# Antibody Fv mutants against a head decoration protein

The target was the head decoration protein from Acidimicrobiia bacterium, possibly one domain of it.

Target sequence: MGQQIEISSVVTLDSIALFETDRSITGQDGIGYDAAPEDSTTPPADLAVRLFDAVPGLERVYVASNQVTAKRATDWDEDSLATAKSVISGLFVHYVAN

Starting Fv, numbered sequentially along each chain: VH: EVQLVQSGAEVKKPGASVKVSCKASGYTFKLHEIYWVRQAPGQGLEWIGEIWPSTLKTNFNEKFKSRATLTVDTSTSTAYLELSSLRSEDTAVYYCARDLFGDYWGQGTLVTVSS VL: DIQMTQSPSSLSASVGDRVTITCKASQNVIKLLAWFQQKPGKAPKGLIYSASNLYSGVPSRFSGSGSGTDFTLTISSLQPEDFATYYCQQVYSEPYTFGQGTKVEIK

Predicted starting complex, target first:
């Protein structure tokens, strides 16, 4: 049973957005993606797959602790930000316990 | 443990090329980008470029773009920087580093360009 | 290119002192700023990522703050092993430029 991630702040500048969350996604190690990873079995990889699938023009995602940094080919707008927030917030909501 | 181990020091003449290796261990090589930085003697740090082992995508500082080549060999978990048309001002220690924020660094490779 | 300017270029301090180093970006880099420590003859070592987050194993006497264009590295109580050169780096826009460095020396 997953809990919805709360996004405590969003800062955007041009094509880059920084999302801060209420919990760590990776622990202390960071990991970056320049395309959707083939293996999505870890939370950061699952997040990357979902973001690359949902956000048009996404070029890079970096996830470290409670921070998600995302770069698009074009500037972030209200619609693309709303989409990214929804993906991040919902990361754990649909997990099925095994 | 994450480790980046670089090839040994090189001495080159102006106009030559050098190829520096950076062998990675302790992590899944193709999940983390490698970037390259140099430091001339007594000077600061200068970013050269980066490579993403999963996609082979590269990005360069325009200063080096015409002379630098970044490659990887995923079978040996090794990244390479090749710098051509060397000049005396290319004398520096060359470092590889992992990921956007440089969480792990190689030990450095001194390249000396001398006539 | 984004220019990163550190202040001071060098400082002298005693063990136990509070040391503050600043880094100013020529344009907004939000929080995409890292801090590094480098001792003579050694590779740089990562201290802080995303302006304020300590890497694992970095002593808690190190802290970072700032956003936008103005950033600060603070060492709350300087230790003998902290005498080194410190660099900031922006990773907002390529090329990912470094500050010129701040050398921390024994007073």
């Amino acid at each position: 049973m997953g809990q919805q991630i709360e996004i405590s702040s969003v800062v955007t500048l041009d094509s880059i957005a920084l999302f801060e969350t209420d919990r760590s996604i990776t622990g202390q190690d960071g990991i970056g993606y320049d395309a959707a990873p083939e293996d999505s079995t870890t939370p950061p990889a699952d997040l990357a797959v979902r973001l690359f699938d949902a956000v048009p023009g996404l070029e890079r995602v970096y996830v470290a602790s409670n921070q998600v940094t995302a770069k698009r080919a074009t500037d972030w707008d209200e619609d693309s930000l709303a989409t990214a927030k929804s993906v991040i917030s919902g990361l754990f909501v649909h997990y099925v316990a095994n | 443990e994450v480790q980046l181990v670089q090839s040994g020091a090189e001495v080159k003449k102006p106009g030559a090329s050098v190829k520096v290796s950076c062998k990675a261990s302790g992590y899944t090589f193709k999940l983390h980008e490698i970037y390259w930085v140099r430091q001339a003697p007594g000077q600061g740090l200068e970013w050269i470029g980066e490579i993403w082992p999963s996609t082979l995508k590269t990005n360069f500082n325009e200063k080096f773009k015409s002379r630098a080549t970044l490659t990887v060999d995923t079978s040996t978990s090794t990244a390479y920087l090749e710098l051509s048309s060397l000049r005396s001002e290319d004398t520096a220690v060359y470092y590889c580093a992992r990921d956007l924020f440089g969480d792990y660094w190689g030990q450095g490779t001194l390249v000396t360009v001398s006539s | 290119d984004i220019q990163m300017t550190q202040s001071p270029s060098s400082l002298s301090a005693s063990v136990g002192d509070r040391v503050t180093i600043t880094c100013k970006a020529s344009q907004n880099v939000i929080k995409l700023l890292a801090w590094f420590q480098q001792k003579p003859g050694k590779a740089p070592k990562g201290l802080i990522y995303s302006a304020s987050n300590l890497y694992s194993g970095v002593p808690s006497r190190f802290s970072g703050s700032g956003s936008g264009t103005d950033f600060t590295l603070t060492i709350s109580s300087l230790q003998p092993e902290d005498f080194a050169t410190y660099y900031c780096q922006q990773v907002y826009s390529e090329p990912y430029t470094f500050g010129q460095g701040t050398k921390v020396e024994i007073k």

All structures and binding effects reported here were computed, not measured.

## The VL loops and CDR-H3

The first mutant combined VH Tyr104Arg and VL Tyr92Phe, and the predicted advantage over the starting design went to the mutant. In CDR-L3, Phe92 still lay against target Leu13 and Ile16, but gave up hydrogen bonds to Asp14 and the Leu13 backbone. In CDR-H3, Arg104 grazed target Asp29, where tyrosine had made no lasting contact. Charge complementarity may have helped, although neither mutation was isolated. Both entered the baseline, the best design so far.

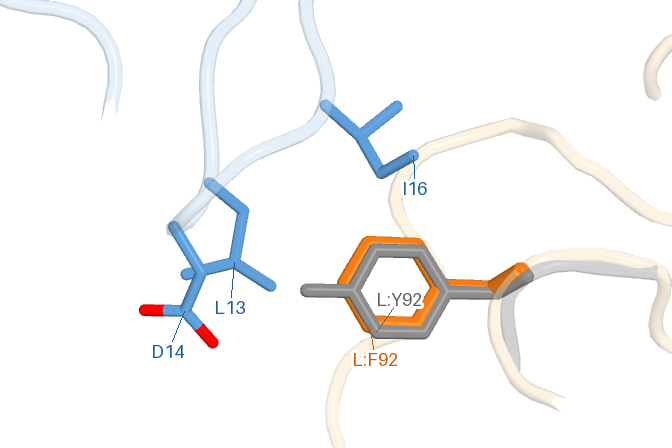
VL Tyr92Phe, with the old side chain in gray, the new in orange, and target Leu13, Asp14 and Ile16 in blue. In every panel, a dashed line is a polar contact in that particular model; the discussion ignores those that don't recur across predictions.

Next to the baseline, VH Arg104Lys with VL Ile30Pro was predicted to bind far worse. No reliable complex emerged. Lysine preserved the charge near target Asp29, so suspicion fell on proline, which could distort CDR-L1 where Ile30 had covered target Val11, Leu13 and Ile16.

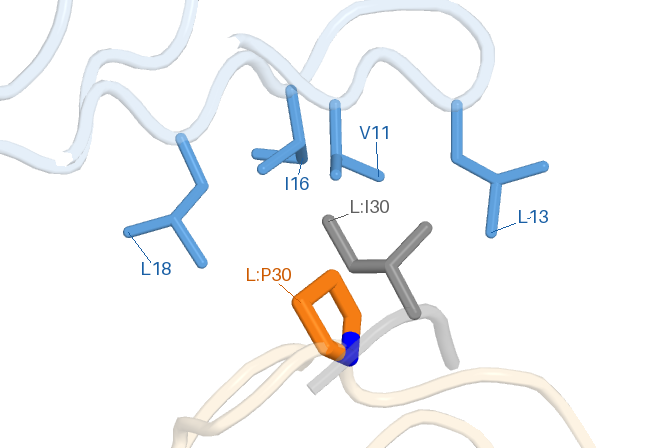
VL Ile30Pro near target Val11, Leu13, Ile16 and Leu18.

VH Thr55Val with VL Tyr96Trp seemed, in the prediction, to strongly disfavor complex formation. The binding mode became uncertain. Each mutation removed a hydrogen-bonding hydroxyl: that of Thr55 in CDR-H2 had engaged target Asp34, and that of Tyr96 in CDR-L3 had engaged Arg60.

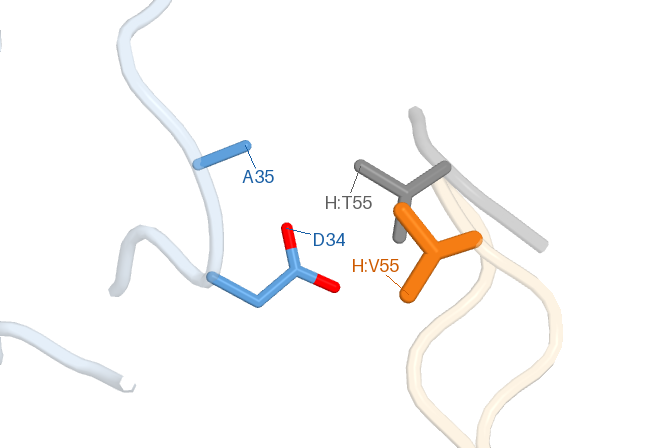
VH Thr55Val near target Asp34 and Ala35.

Against VH Lys57Glu with VH Leu100Glu, the baseline held a large predicted advantage. The mutant could not be placed with confidence. Lys57 had rested against target Asp34 and Leu100 against Tyr62, so glutamate plausibly brought repulsion to the first site and an unfavorable charge to a hydrophobic contact at the second.

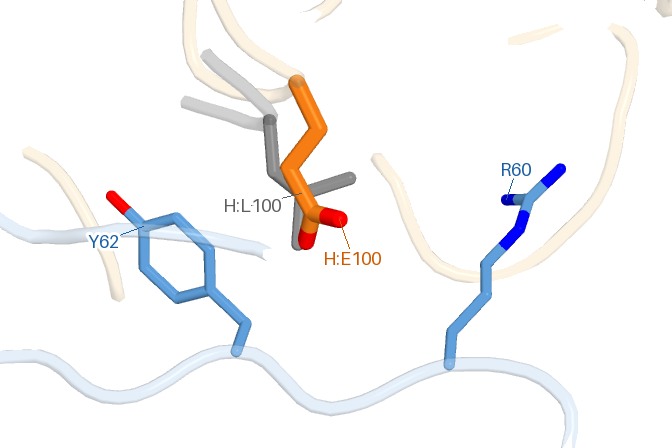
VH Leu100Glu near target Arg60 and Tyr62.

## The VH loops around target Asp29 and Asp34

VH Trp52Phe with VH Arg104Tyr was predicted to bind worse than the baseline. In CDR-H2, Trp52 had spanned target Gly32, Tyr33, Asp34 and Arg60, whereas phenylalanine reached only the last two. Tyr104 still brushed Asp29 but lacked a complementary charge. Either change could have been responsible.

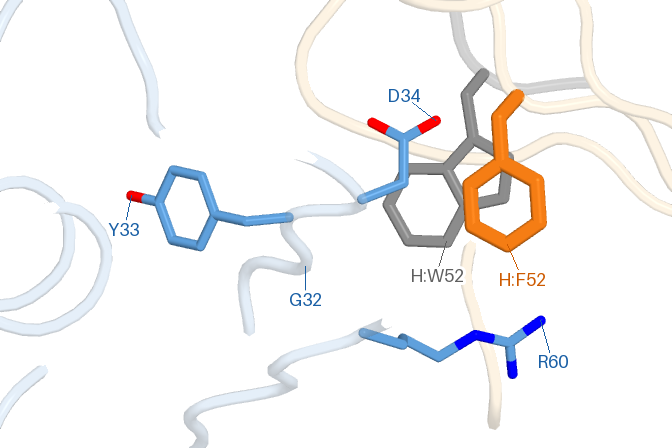
VH Trp52Phe near target Gly32, Tyr33, Asp34 and Arg60.

VH Asp103Asn seemed to leave modelled complex formation about unchanged, and it was not kept. Asp103 in CDR-H3 had sat near the like charge of target Asp29, while asparagine lightly contacted Asp29 and Gly30. Removing that charge was apparently not sufficient for a gain.

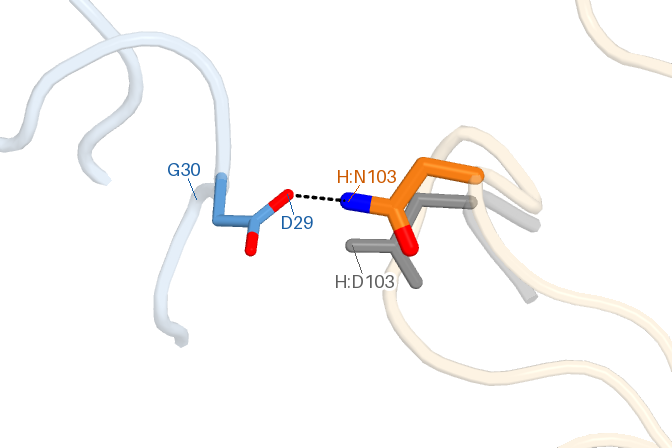
VH Asp103Asn near target Asp29 and Gly30.

For VH Trp52Val with VH Leu100Pro, the prediction favored the baseline by a wide margin. No dependable arrangement was found. Valine probably could not cover target Gly32 to Asp34 and Arg60 as the ring had, and proline may have bent CDR-H3 away from Tyr62.

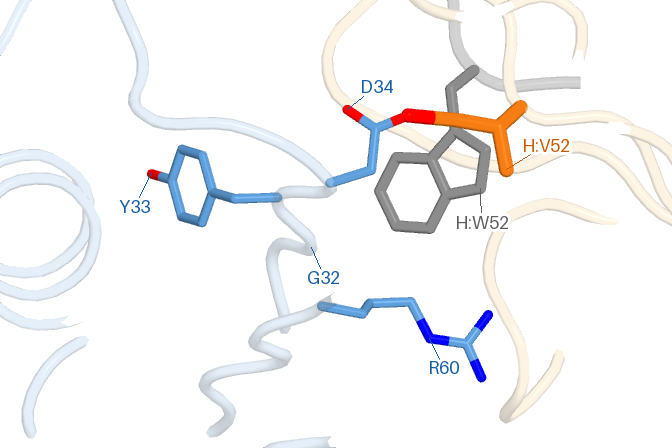
VH Trp52Val near target Gly32, Tyr33, Asp34 and Arg60.

VH Leu31Trp with VL Asn28Tyr was expected to bind far worse than the baseline. Its placement was unresolved. The original residues, in CDR-H1 and CDR-L1, had contacted target Ile31 and Leu13 respectively, and one or both sites may have lacked room for a large ring.

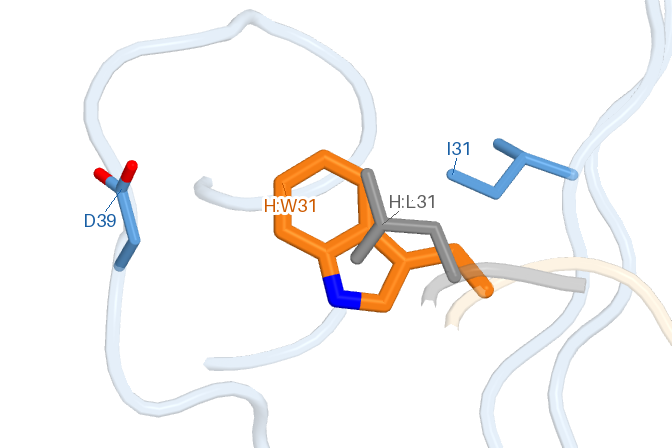
VH Leu31Trp near target Ile31 and Asp39.

Relative to the baseline, VH Lys57His was predicted to favor complex formation. Histidine retained the lysine's contact with target Asp34 and added a hydrogen bond to it, suggesting that a well-placed donor mattered more here than a full positive charge. His57 was carried forward.

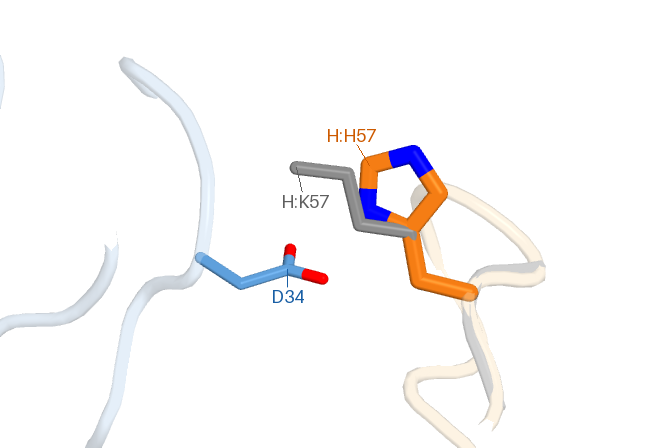
VH Lys57His beside target Asp34.

VH Trp52Met with VH His57Arg left the baseline far ahead in predicted binding. The complex was no longer well defined. Two flexible chains had replaced the rings flanking target Asp34, and arginine's favorable charge evidently did not make up for the combined change.

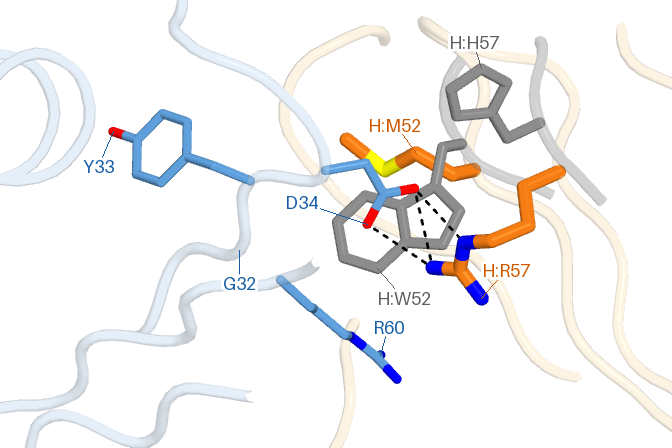
VH Trp52Met and His57Arg near target Gly32, Tyr33, Asp34 and Arg60.

VH Trp52Phe with VH Asp103Ser was predicted to bind better than the baseline. Phe52 again contacted only target Asp34 and Arg60, while Ser103 made no persistent contact and removed the negative charge near Asp29. Elsewhere, VH His32 gained a hydrogen bond to the target Gly30 backbone, and VL Glu94 lost a salt bridge to Arg60. Phe52 was thus acceptable in this setting, hinting that its earlier setback owed something to losing Arg104. Both mutations were retained.

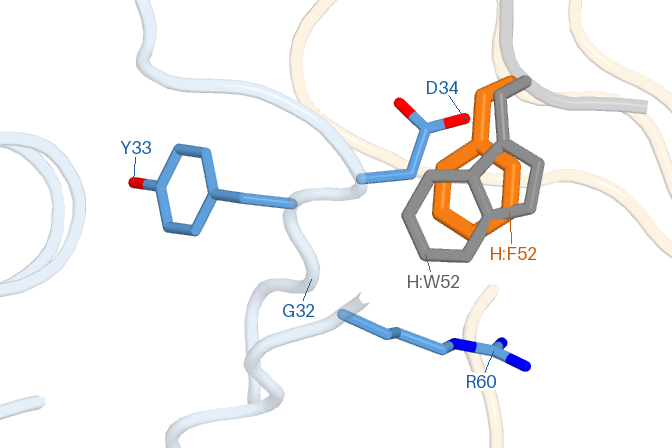
VH Trp52Phe near target Gly32, Tyr33, Asp34 and Arg60.

## CDR-H3, CDR-L2 and neighboring positions

VH Arg98Gly with VL Tyr55Thr strongly disfavored complex formation in the model. Glycine eliminated a CDR-H3 salt bridge to target Asp29, and threonine lost a slight CDR-L2 contact with Gln28. A restored bridge from VL Glu94 to target Arg60 did not compensate, nor did VL Leu32 replacing VL Lys31 against target Leu18.

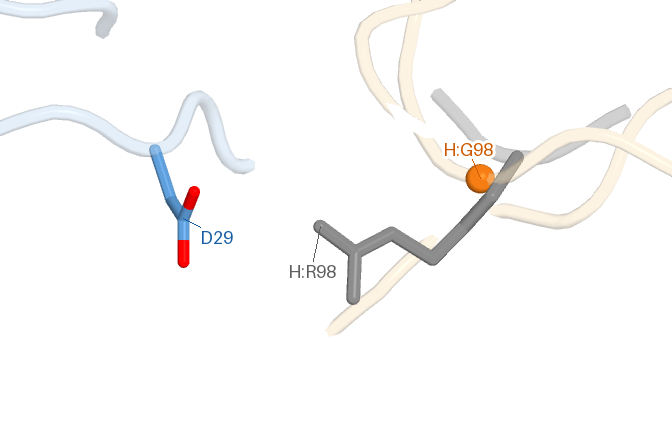
VH Arg98Gly near target Asp29.

With VL Tyr55Phe alone, the predicted advantage went to the baseline. Removing the hydroxyl ended the marginal contact with target Gln28, although so small a contact did not clearly explain the result.

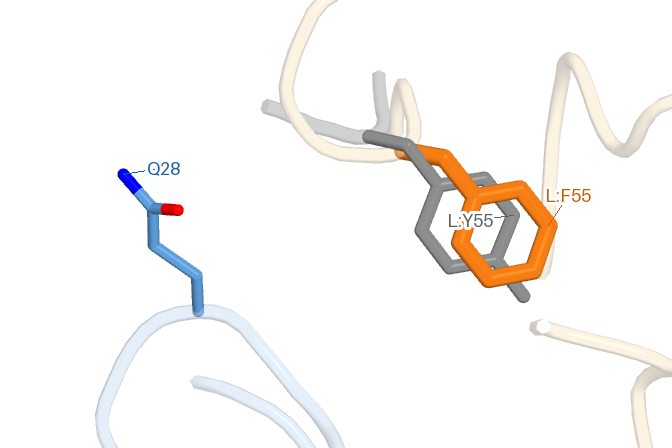
VL Tyr55Phe near target Gln28.

VH Asp99Phe was predicted to bind far worse than the baseline. Asp99 in CDR-H3 had sat against target Tyr62, which the larger phenylalanine only skimmed. Target Arg60 also lost its salt bridge with VH Glu33 and gained one with VL Glu94, suggesting that the ring disturbed the surrounding interface.

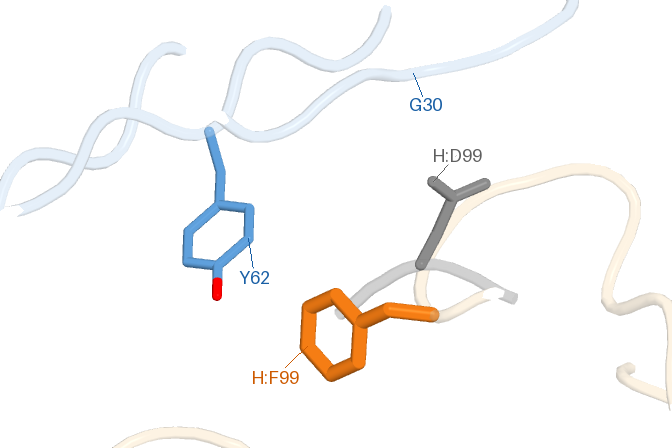
VH Asp99Phe near target Gly30 and Tyr62.

VH Glu33Tyr with VL Tyr49Glu seemed to disfavor the modelled complex. In CDR-H1, position 33 traded its salt bridge to target Arg60 for contact with Gly32. Framework position 49 traded contact with target Ala64 for a hydrogen bond to Tyr62. VH His32 also lost its bond to target Gly30, and VL Ser56 its contact with Gln28, so the losses probably outweighed the gains.

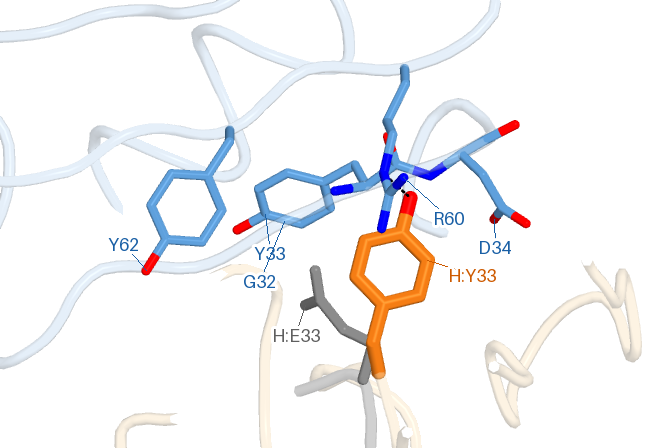
VH Glu33Tyr near target Gly32, Tyr33, Asp34, Arg60 and Tyr62.

For VH Phe52Leu with VL Tyr55Phe, the baseline had a large predicted advantage. No trustworthy binding mode remained. Removing the Tyr55 hydroxyl near target Gln28 had cost less on its own, which implicated the loss of the aromatic ring against Asp34 and Arg60.

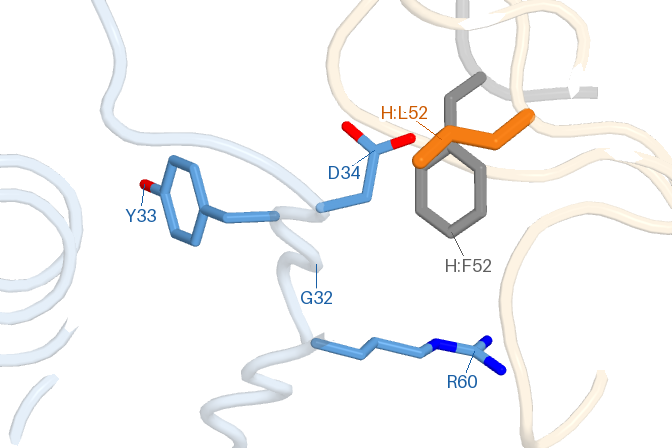
VH Phe52Leu near target Gly32, Tyr33, Asp34 and Arg60.

## The rim of the interface

VH Leu31Asn with VL Glu94Gln was predicted to bind better than the baseline. Asn31 preserved the contact with target Ile31. In CDR-L3, Gln94 lightly met target Arg60, where glutamate had held no stable contact in the baseline. These small differences did not account for the gain. Both mutations were carried forward.

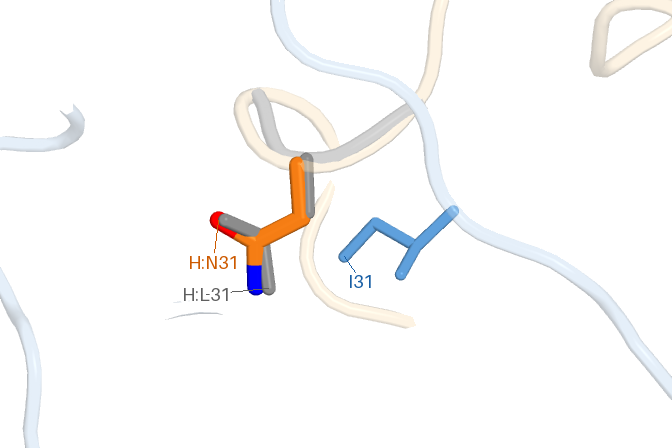
VH Leu31Asn beside target Ile31.

VH Thr55His with VH Ser103Tyr strongly disfavored complex formation in the prediction. His55 kept the hydrogen bond to target Asp34 but leaned on Ala35 instead. Tyr103 pressed against target Asp29, which serine had only grazed, and VH Arg104 lost its salt bridge to that residue. The tyrosine may have crowded out the arginine.

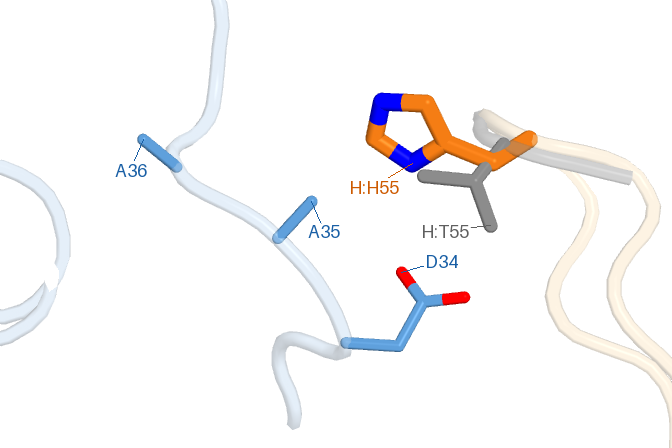
VH Ser103Tyr's partner mutation, VH Thr55His, near target Asp34, Ala35 and Ala36.

## The complete interface

The best design carried VH Leu31Asn, Trp52Phe, Lys57His, Asp103Ser and Tyr104Arg, with VL Tyr92Phe and Glu94Gln. It was predicted to bind far better than the starting Fv, through a confidently modelled interface.

Final sequence: VH: EVQLVQSGAEVKKPGASVKVSCKASGYTFKNHEIYWVRQAPGQGLEWIGEIFPSTLHTNFNEKFKSRATLTVDTSTSTAYLELSSLRSEDTAVYYCARDLFGSRWGQGTLVTVSS VL: DIQMTQSPSSLSASVGDRVTITCKASQNVIKLLAWFQQKPGKAPKGLIYSASNLYSGVPSRFSGSGSGTDFTLTISSLQPEDFATYYCQQVFSQPYTFGQGTKVEIK

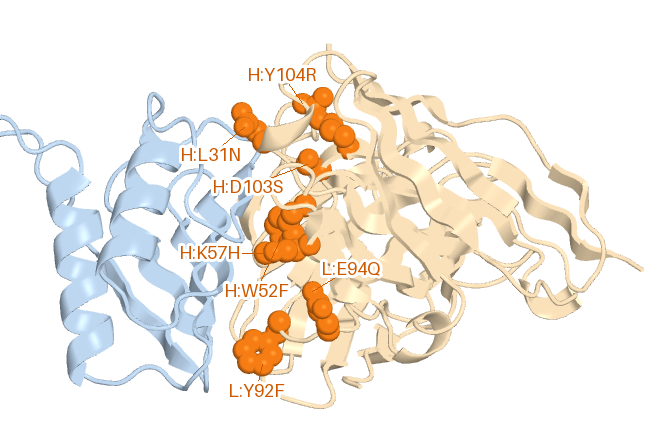
The final complex, with the target in pale blue, the binder in pale orange and side chains differing from the start as orange spheres.

The predictions favored complementary chemistry at three charged target residues. Asp29 paired with VH Arg98 and Arg104, with a small, neutral residue at VH 103. Asp34 took hydrogen bonds from VH Thr55 and His57, beside an aromatic ring at VH 52. Arg60 was held by VH Glu33 and Glu50 and the hydroxyl of VL Tyr96.

Elsewhere, the favored design set VH Asp99, Leu100 and Phe101 against target Tyr62, and hydrophobic VL Ile30 and Phe92 over the strand residues Val11, Leu13 and Ile16. VL Lys31 bridged to target Glu20, and VL Tyr55 was best left intact.

The predictions argued against proline in the contact loops, glutamate at VH 57 or 100, nonaromatic residues at VH 52, and large rings at VH 31, 99 or 103 and VL 28. Of these, only the ring at VH 99 was tested alone, so the other cautions remained inferences from paired mutations.